Interviewer: The target is an ArsR family transcriptional regulator from unclassified Candidatus Bathyarchaeota: MGRRRLVFDYRSWKARVVAMELTSKLGRAIIGRMREKTYITASQLARDLNAPLPTVLYHLTRLRIAGLVEMYRGYGKRFRPVIYYKLSPSEVVIDLGGEKIERGGEGENRDRGGCDRERRGSKL

The starting nanobody, numbered sequentially, is: QVQLVESGGGLVQPGGSLRLSCAASGFTLSRYLMSWVRQAPGEGFEWVSSIFDDGTTDDGDSAKGRFTTSRDDAKNTLYLQMSNLQPEDTGVYYCATRSSLSWGSGTDSWGQGTQVTVSS

Designer: All structures and outcomes here come from computation, not from experiment.

Interviewer: What happens in the first step, with the binder change F52P?

Designer: F52, in CDR2, rests against target Y39 and Y84. With proline, the design ranks far lower and has no reliable placement. Losing a broad ring between those tyrosines probably hurts, and proline may also distort the backbone.

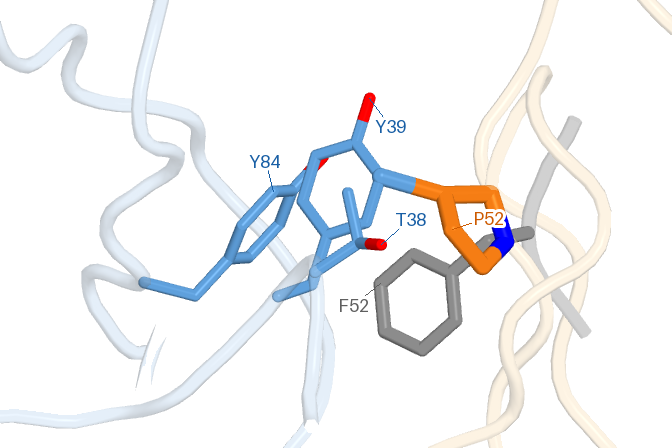
F52P near target T38, Y39 and Y84, with the old side chain gray, the new one orange and target residues blue. Each close-up shows one of several predicted models, with close polar atoms joined by dashes; the description keeps to bonds found in a majority of the models.

Interviewer: And proline next door, D53P?

Designer: D53 hydrogen-bonds to target Y39. Computed binding goes up sharply, making this the best design so far. P53 lies against target Y39 and Y72, and the binder shifts: its L33 reaches target Y72, and its W110 hydrogen-bonds to target Y75, though some other contacts go. A compact, nonpolar ring seems to suit these aromatics better than a charge.

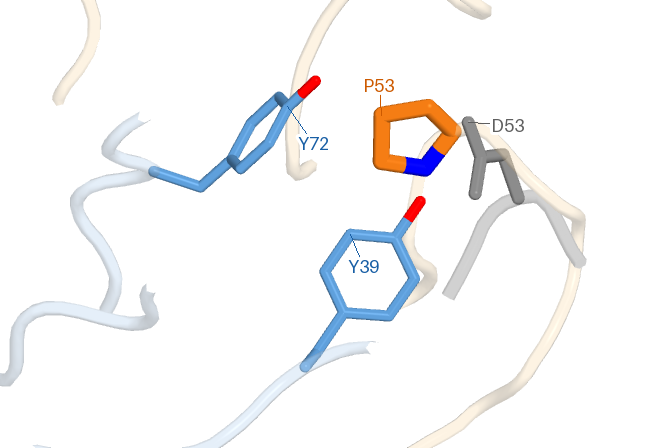
D53P beside target Y39 and Y72.

Interviewer: Building on that, what about L29F, D58E and W103S?

Designer: Only D58 has a steady contact at this point, a hydrogen bond to target Y84. The trio ranks higher and is carried forward. The longer E58 forms a salt bridge with target K37 and leans on Y84, while F29 and S103 make no lasting contact. Binder F52 also gains target Y72. The extra reach may help, but no single change can take the credit.

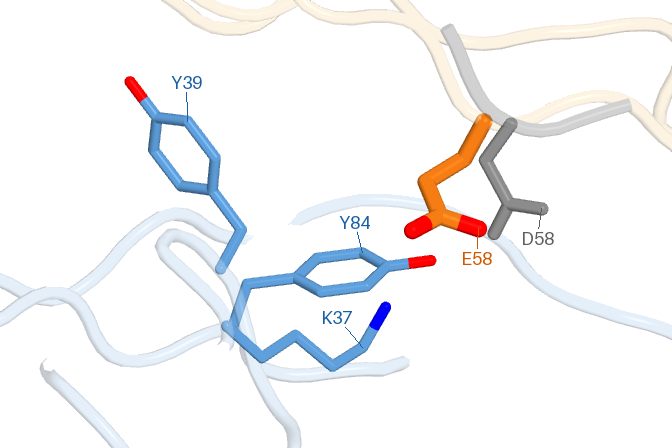
D58E with target K37, Y39 and Y84.

Interviewer: What does L33D do?

Designer: L33, in CDR1, nestles among target Y72, R73, G74 and Y84. Computed binding drops steeply, and the complex becomes uncertain. Burying a carboxylate in that largely nonpolar patch is probably costly, even with an arginine nearby.

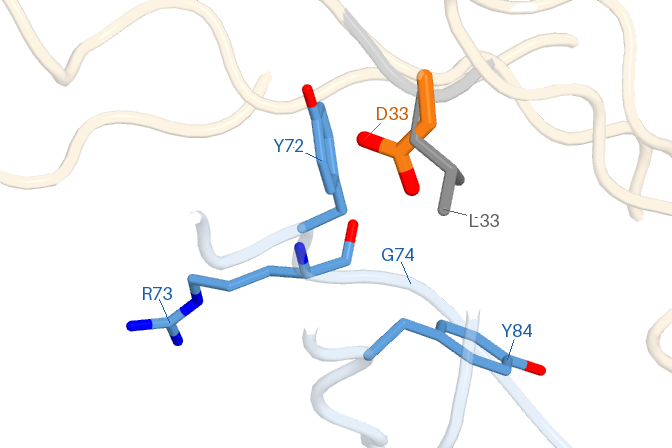
L33D, laid onto the earlier pose, among target Y72, R73, G74 and Y84.

Interviewer: And the opposite kind of swap, D108V?

Designer: D108, in CDR3, hydrogen-bonds to target Y75. The variant ranks much lower. Valine cannot make that bond, and binder S35, V37 and W110 lose their contacts with Y75 too. The aspartate may hold this tyrosine in place for its neighbours.

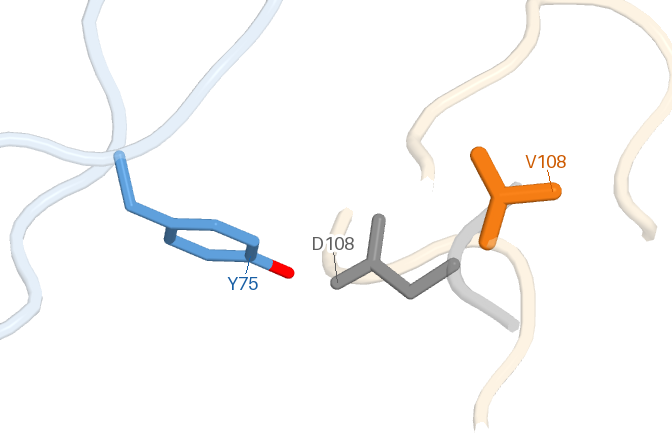
D108V next to target Y75.

Interviewer: How do F52M, D54E and E58L fare together?

Designer: F52 touches target Y39, Y72 and Y84, D54 hydrogen-bonds to Y39, and E58 meets target K37 and Y84. Computed binding goes down a long way. The new residues keep the same partners except K37, so the contacts explain little. Methionine might fit the tyrosines less snugly than a ring.

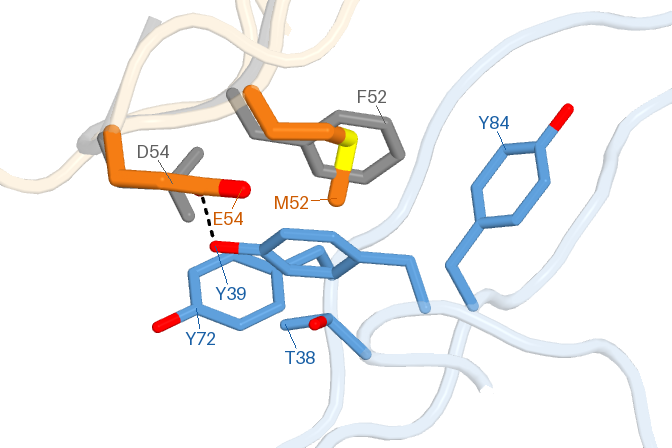
F52M and D54E near target T38, Y39, Y72 and Y84.

Interviewer: What about S50L, L101E and S102L?

Designer: S50 only grazes target Y75, and the two CDR3 residues have no stable partner. This combination ranks far lower, with no dependable binding position. Leucine could crowd the space at 50, but the cause is unresolved.

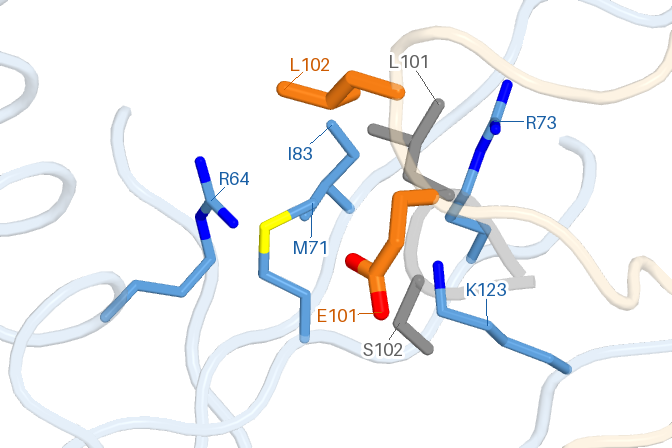
L101E and S102L with target R64, M71, R73, I83 and K123.

Interviewer: Next, L33V, L101P and S103W?

Designer: Of these, only L33 holds the target, at Y72, R73, G74 and Y84. There is a large fall in computed binding. V33 keeps just Y72, W103 reaches target M71, and P101 has no steady partner. Binder S35 and V37 also lose target Y75. Valine may be too short, although the other changes could contribute.

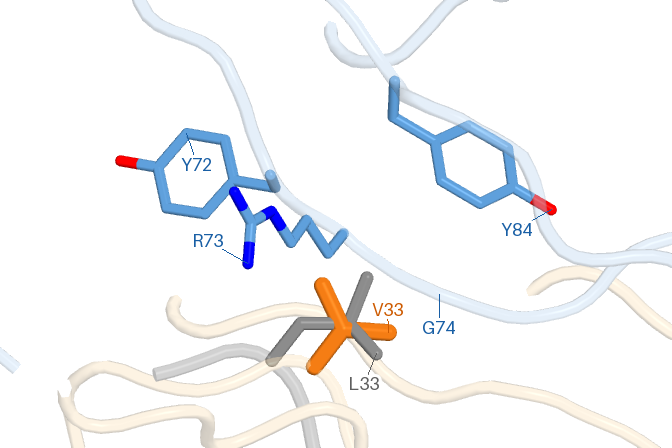
L33V beside target Y72, R73, G74 and Y84.

Interviewer: And S35D, F52L and P53Y?

Designer: S35 sits against target Y75, F52 against Y39, Y72 and Y84, and P53 against Y72. The result ranks far below the best design so far, and its placement is doubtful. A buried charge, a lost aromatic ring or added bulk could each be responsible.

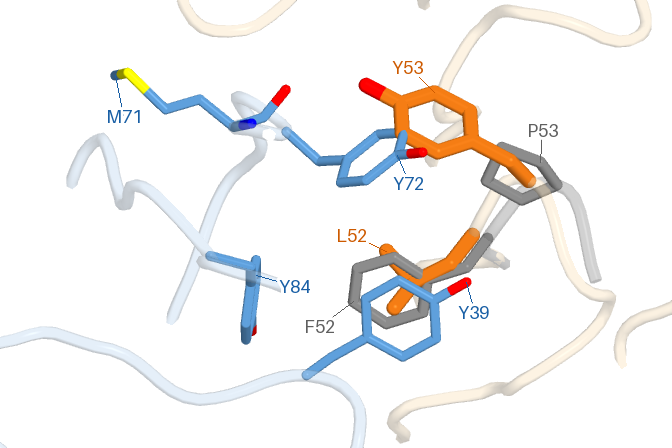
F52L and P53Y, laid onto the earlier pose, near target Y39, M71, Y72 and Y84.

Interviewer: What does E58M do alone?

Designer: E58 pairs with target K37 and rests on Y84. The ranking is essentially unchanged, so glutamate stays. Methionine gives up the salt bridge but still covers Y84, suggesting that the charge is dispensable when a long side chain remains.

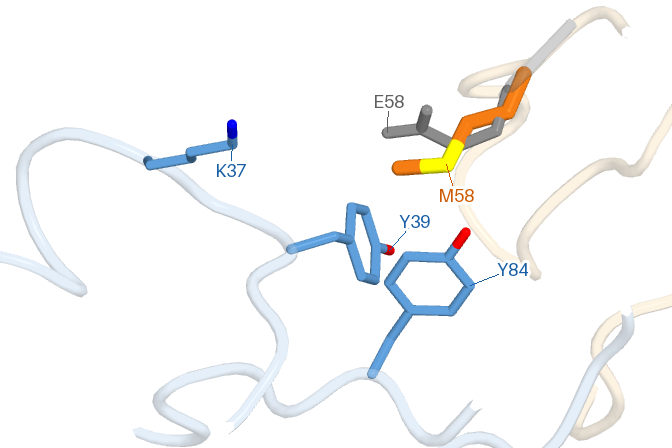
E58M with target K37, Y39 and Y84.

Interviewer: How does F52P behave in the current design?

Designer: F52 now contacts target Y72 as well as Y39 and Y84. Computed binding again goes down heavily, leaving no trustworthy arrangement. The changes carried forward evidently cannot make up for replacing this phenylalanine with proline.

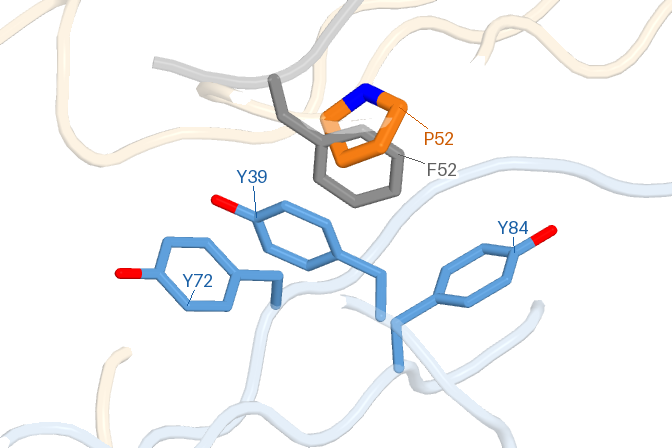
F52P among target Y39, Y72 and Y84.

Interviewer: And S102A?

Designer: S102 has no regular contact with the target. Computed binding holds about level, and serine is retained. Alanine finds no partner either, so the hydroxyl probably does little for the interface.

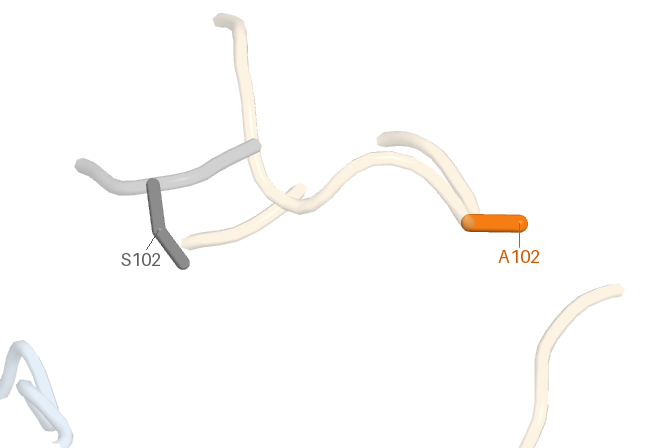
S102A, with the old binder laid onto the new pose and no target residue close enough to draw.

Interviewer: What about D54E, T56S and S99T?

Designer: D54 hydrogen-bonds to target Y39, and both it and T56 lie against that ring, while S99 has no steady partner. The design ranks lower. E54 keeps the hydrogen bond and adds a salt bridge to target K86, but neither it nor S56 sits closely on Y39. Binder contacts with target Y72 and Y75 also thin out. Looser packing may outweigh the new charge pair.

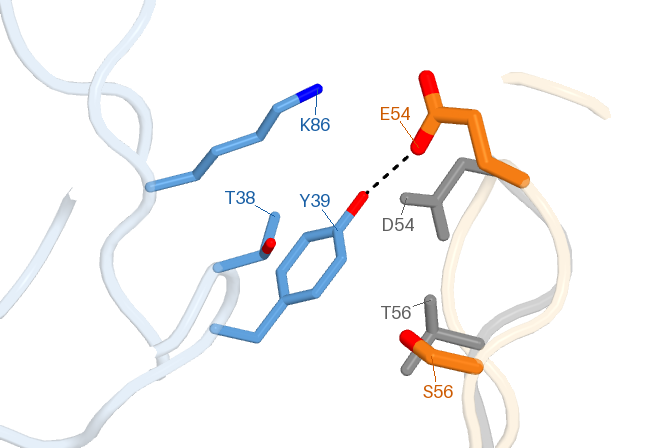
D54E and T56S near target T38, Y39 and K86.

Interviewer: And S50W, T56I and S100E?

Designer: S50 brushes target Y75, T56 rests on Y39, and S100 just reaches R73. Computed binding falls substantially, and no clear complex emerges. As with leucine, a large residue at 50 may lack room, but neither is tested alone.

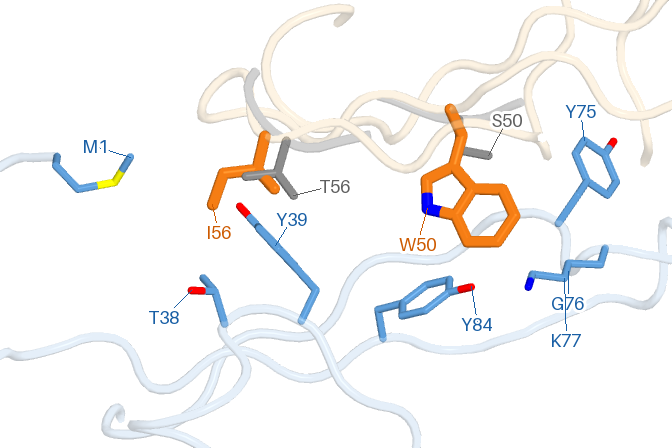
S50W and T56I with target residues including Y39, Y75 and Y84.

Interviewer: What comes of F52I, P53N and E58P?

Designer: The original residues together cover target K37, Y39, Y72 and Y84. The variant ranks much lower and cannot be placed with confidence. Removing both rings probably weakens the fit against the tyrosines, and proline at 58 could strain the backbone.

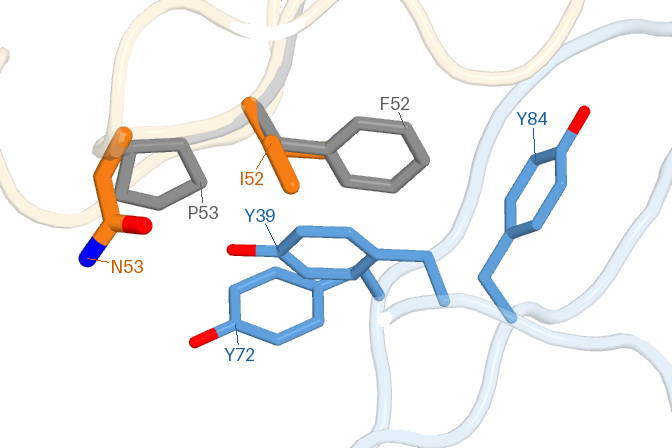
F52I and P53N, laid onto the earlier pose, beside target Y39, Y72 and Y84.

Interviewer: What about putting aspartate back, P53D?

Designer: P53 lies against target Y72. Computed binding goes down sharply. D53 hydrogen-bonds to target Y39 and Y72, yet binder F52 loses Y72, D54 loses its hydrogen bond to Y39, and T56 leaves that ring. Proline probably shapes CDR2 so that its neighbours fit, which seems worth more than aspartate's own bonds.

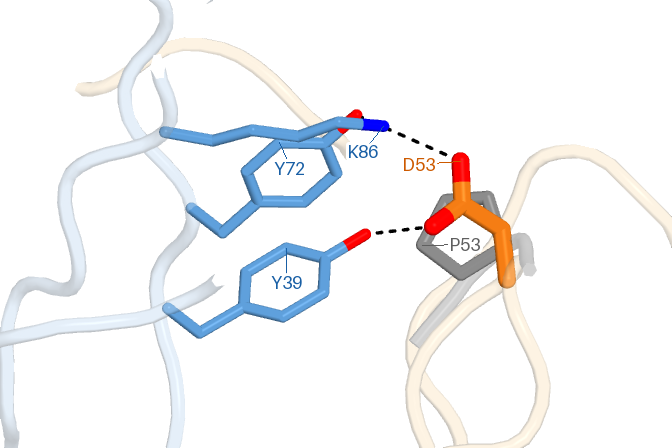
P53D near target Y39, Y72 and K86.

Interviewer: And F52I, T56S and S100N?

Designer: F52 sits among target Y39, Y72 and Y84, T56 touches Y39, and S100 skims R73. This set ranks far lower, with the binder's position unsettled. Losing phenylalanine is a plausible cause, since every replacement at 52 accompanies a large drop, but the other changes may share the blame.

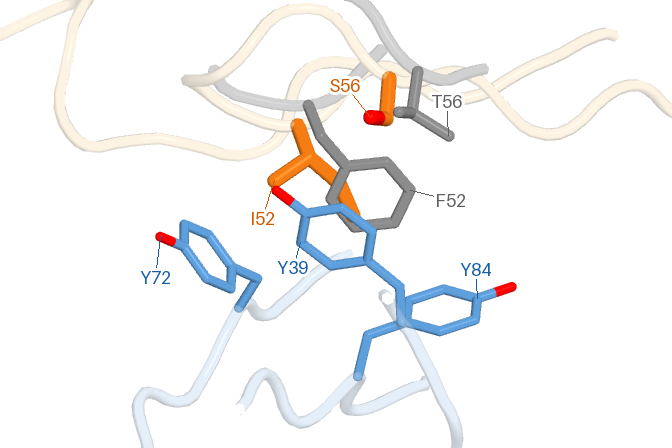
F52I and T56S with target Y39, Y72 and Y84.

Interviewer: What does T56R do?

Designer: T56 leans on target Y39. The variant ranks about the same, so threonine stays. Arginine keeps Y39 and also touches and hydrogen-bonds to target T38. That bond may be too exposed to water to add much.

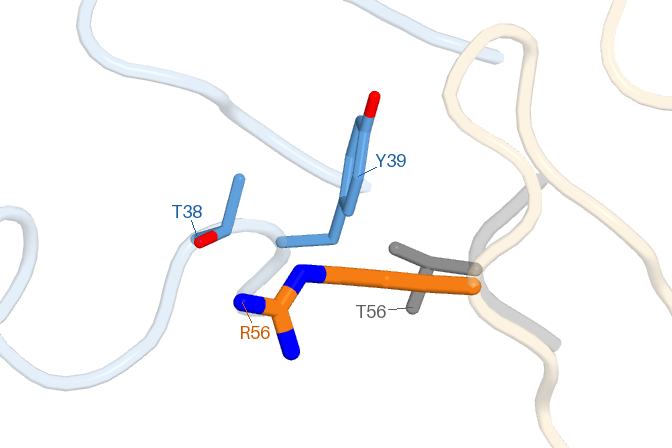
T56R beside target T38 and Y39.

Interviewer: Which design comes out best overall?

Designer: The one from step three, carrying L29F, D53P, D58E and W103S. It ranks far higher than the start, and its predicted interface is moderately confident. Its sequence is: QVQLVESGGGLVQPGGSLRLSCAASGFTFSRYLMSWVRQAPGEGFEWVSSIFPDGTTEDGDSAKGRFTTSRDDAKNTLYLQMSNLQPEDTGVYYCATRSSLSSGSGTDSWGQGTQVTVSS

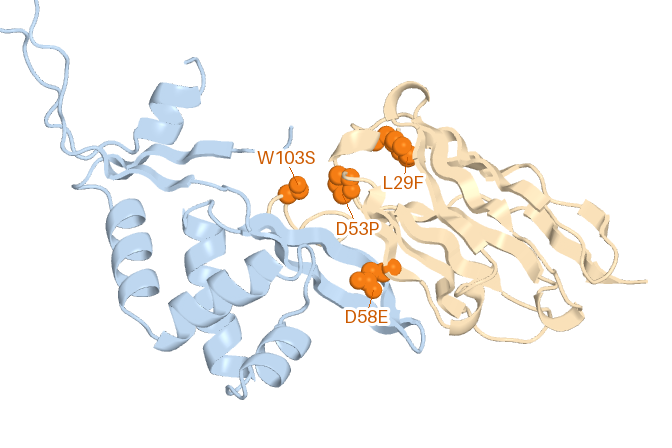
The whole final complex, with the target pale blue, the binder pale orange and side chains that differ from the start as orange spheres.

Interviewer: So what does this target want from a binder?

Designer: The predictions favor close packing around its tyrosines. Against target Y39, Y72 and Y84, they favor an aromatic F52, a rigid P53 and a hydrophobic L33, with binder D54 and T56 alongside Y39. At target Y75, they favor a hydrogen-bonding D108, supported by binder S35, V37, W47, R98 and W110. Binder V37, F45 and W110 also cover target F79, though those positions are untested.

Position 58 accepts glutamate or methionine against target Y84, 56 accepts threonine or arginine, and 102 serine or alanine. The predictions argue against aspartate at 33 or 53, valine at 108, replacing F52 and, less certainly, bulk at 50. An extra hydrogen bond or salt bridge does not appear to repay disturbed packing on the tyrosines.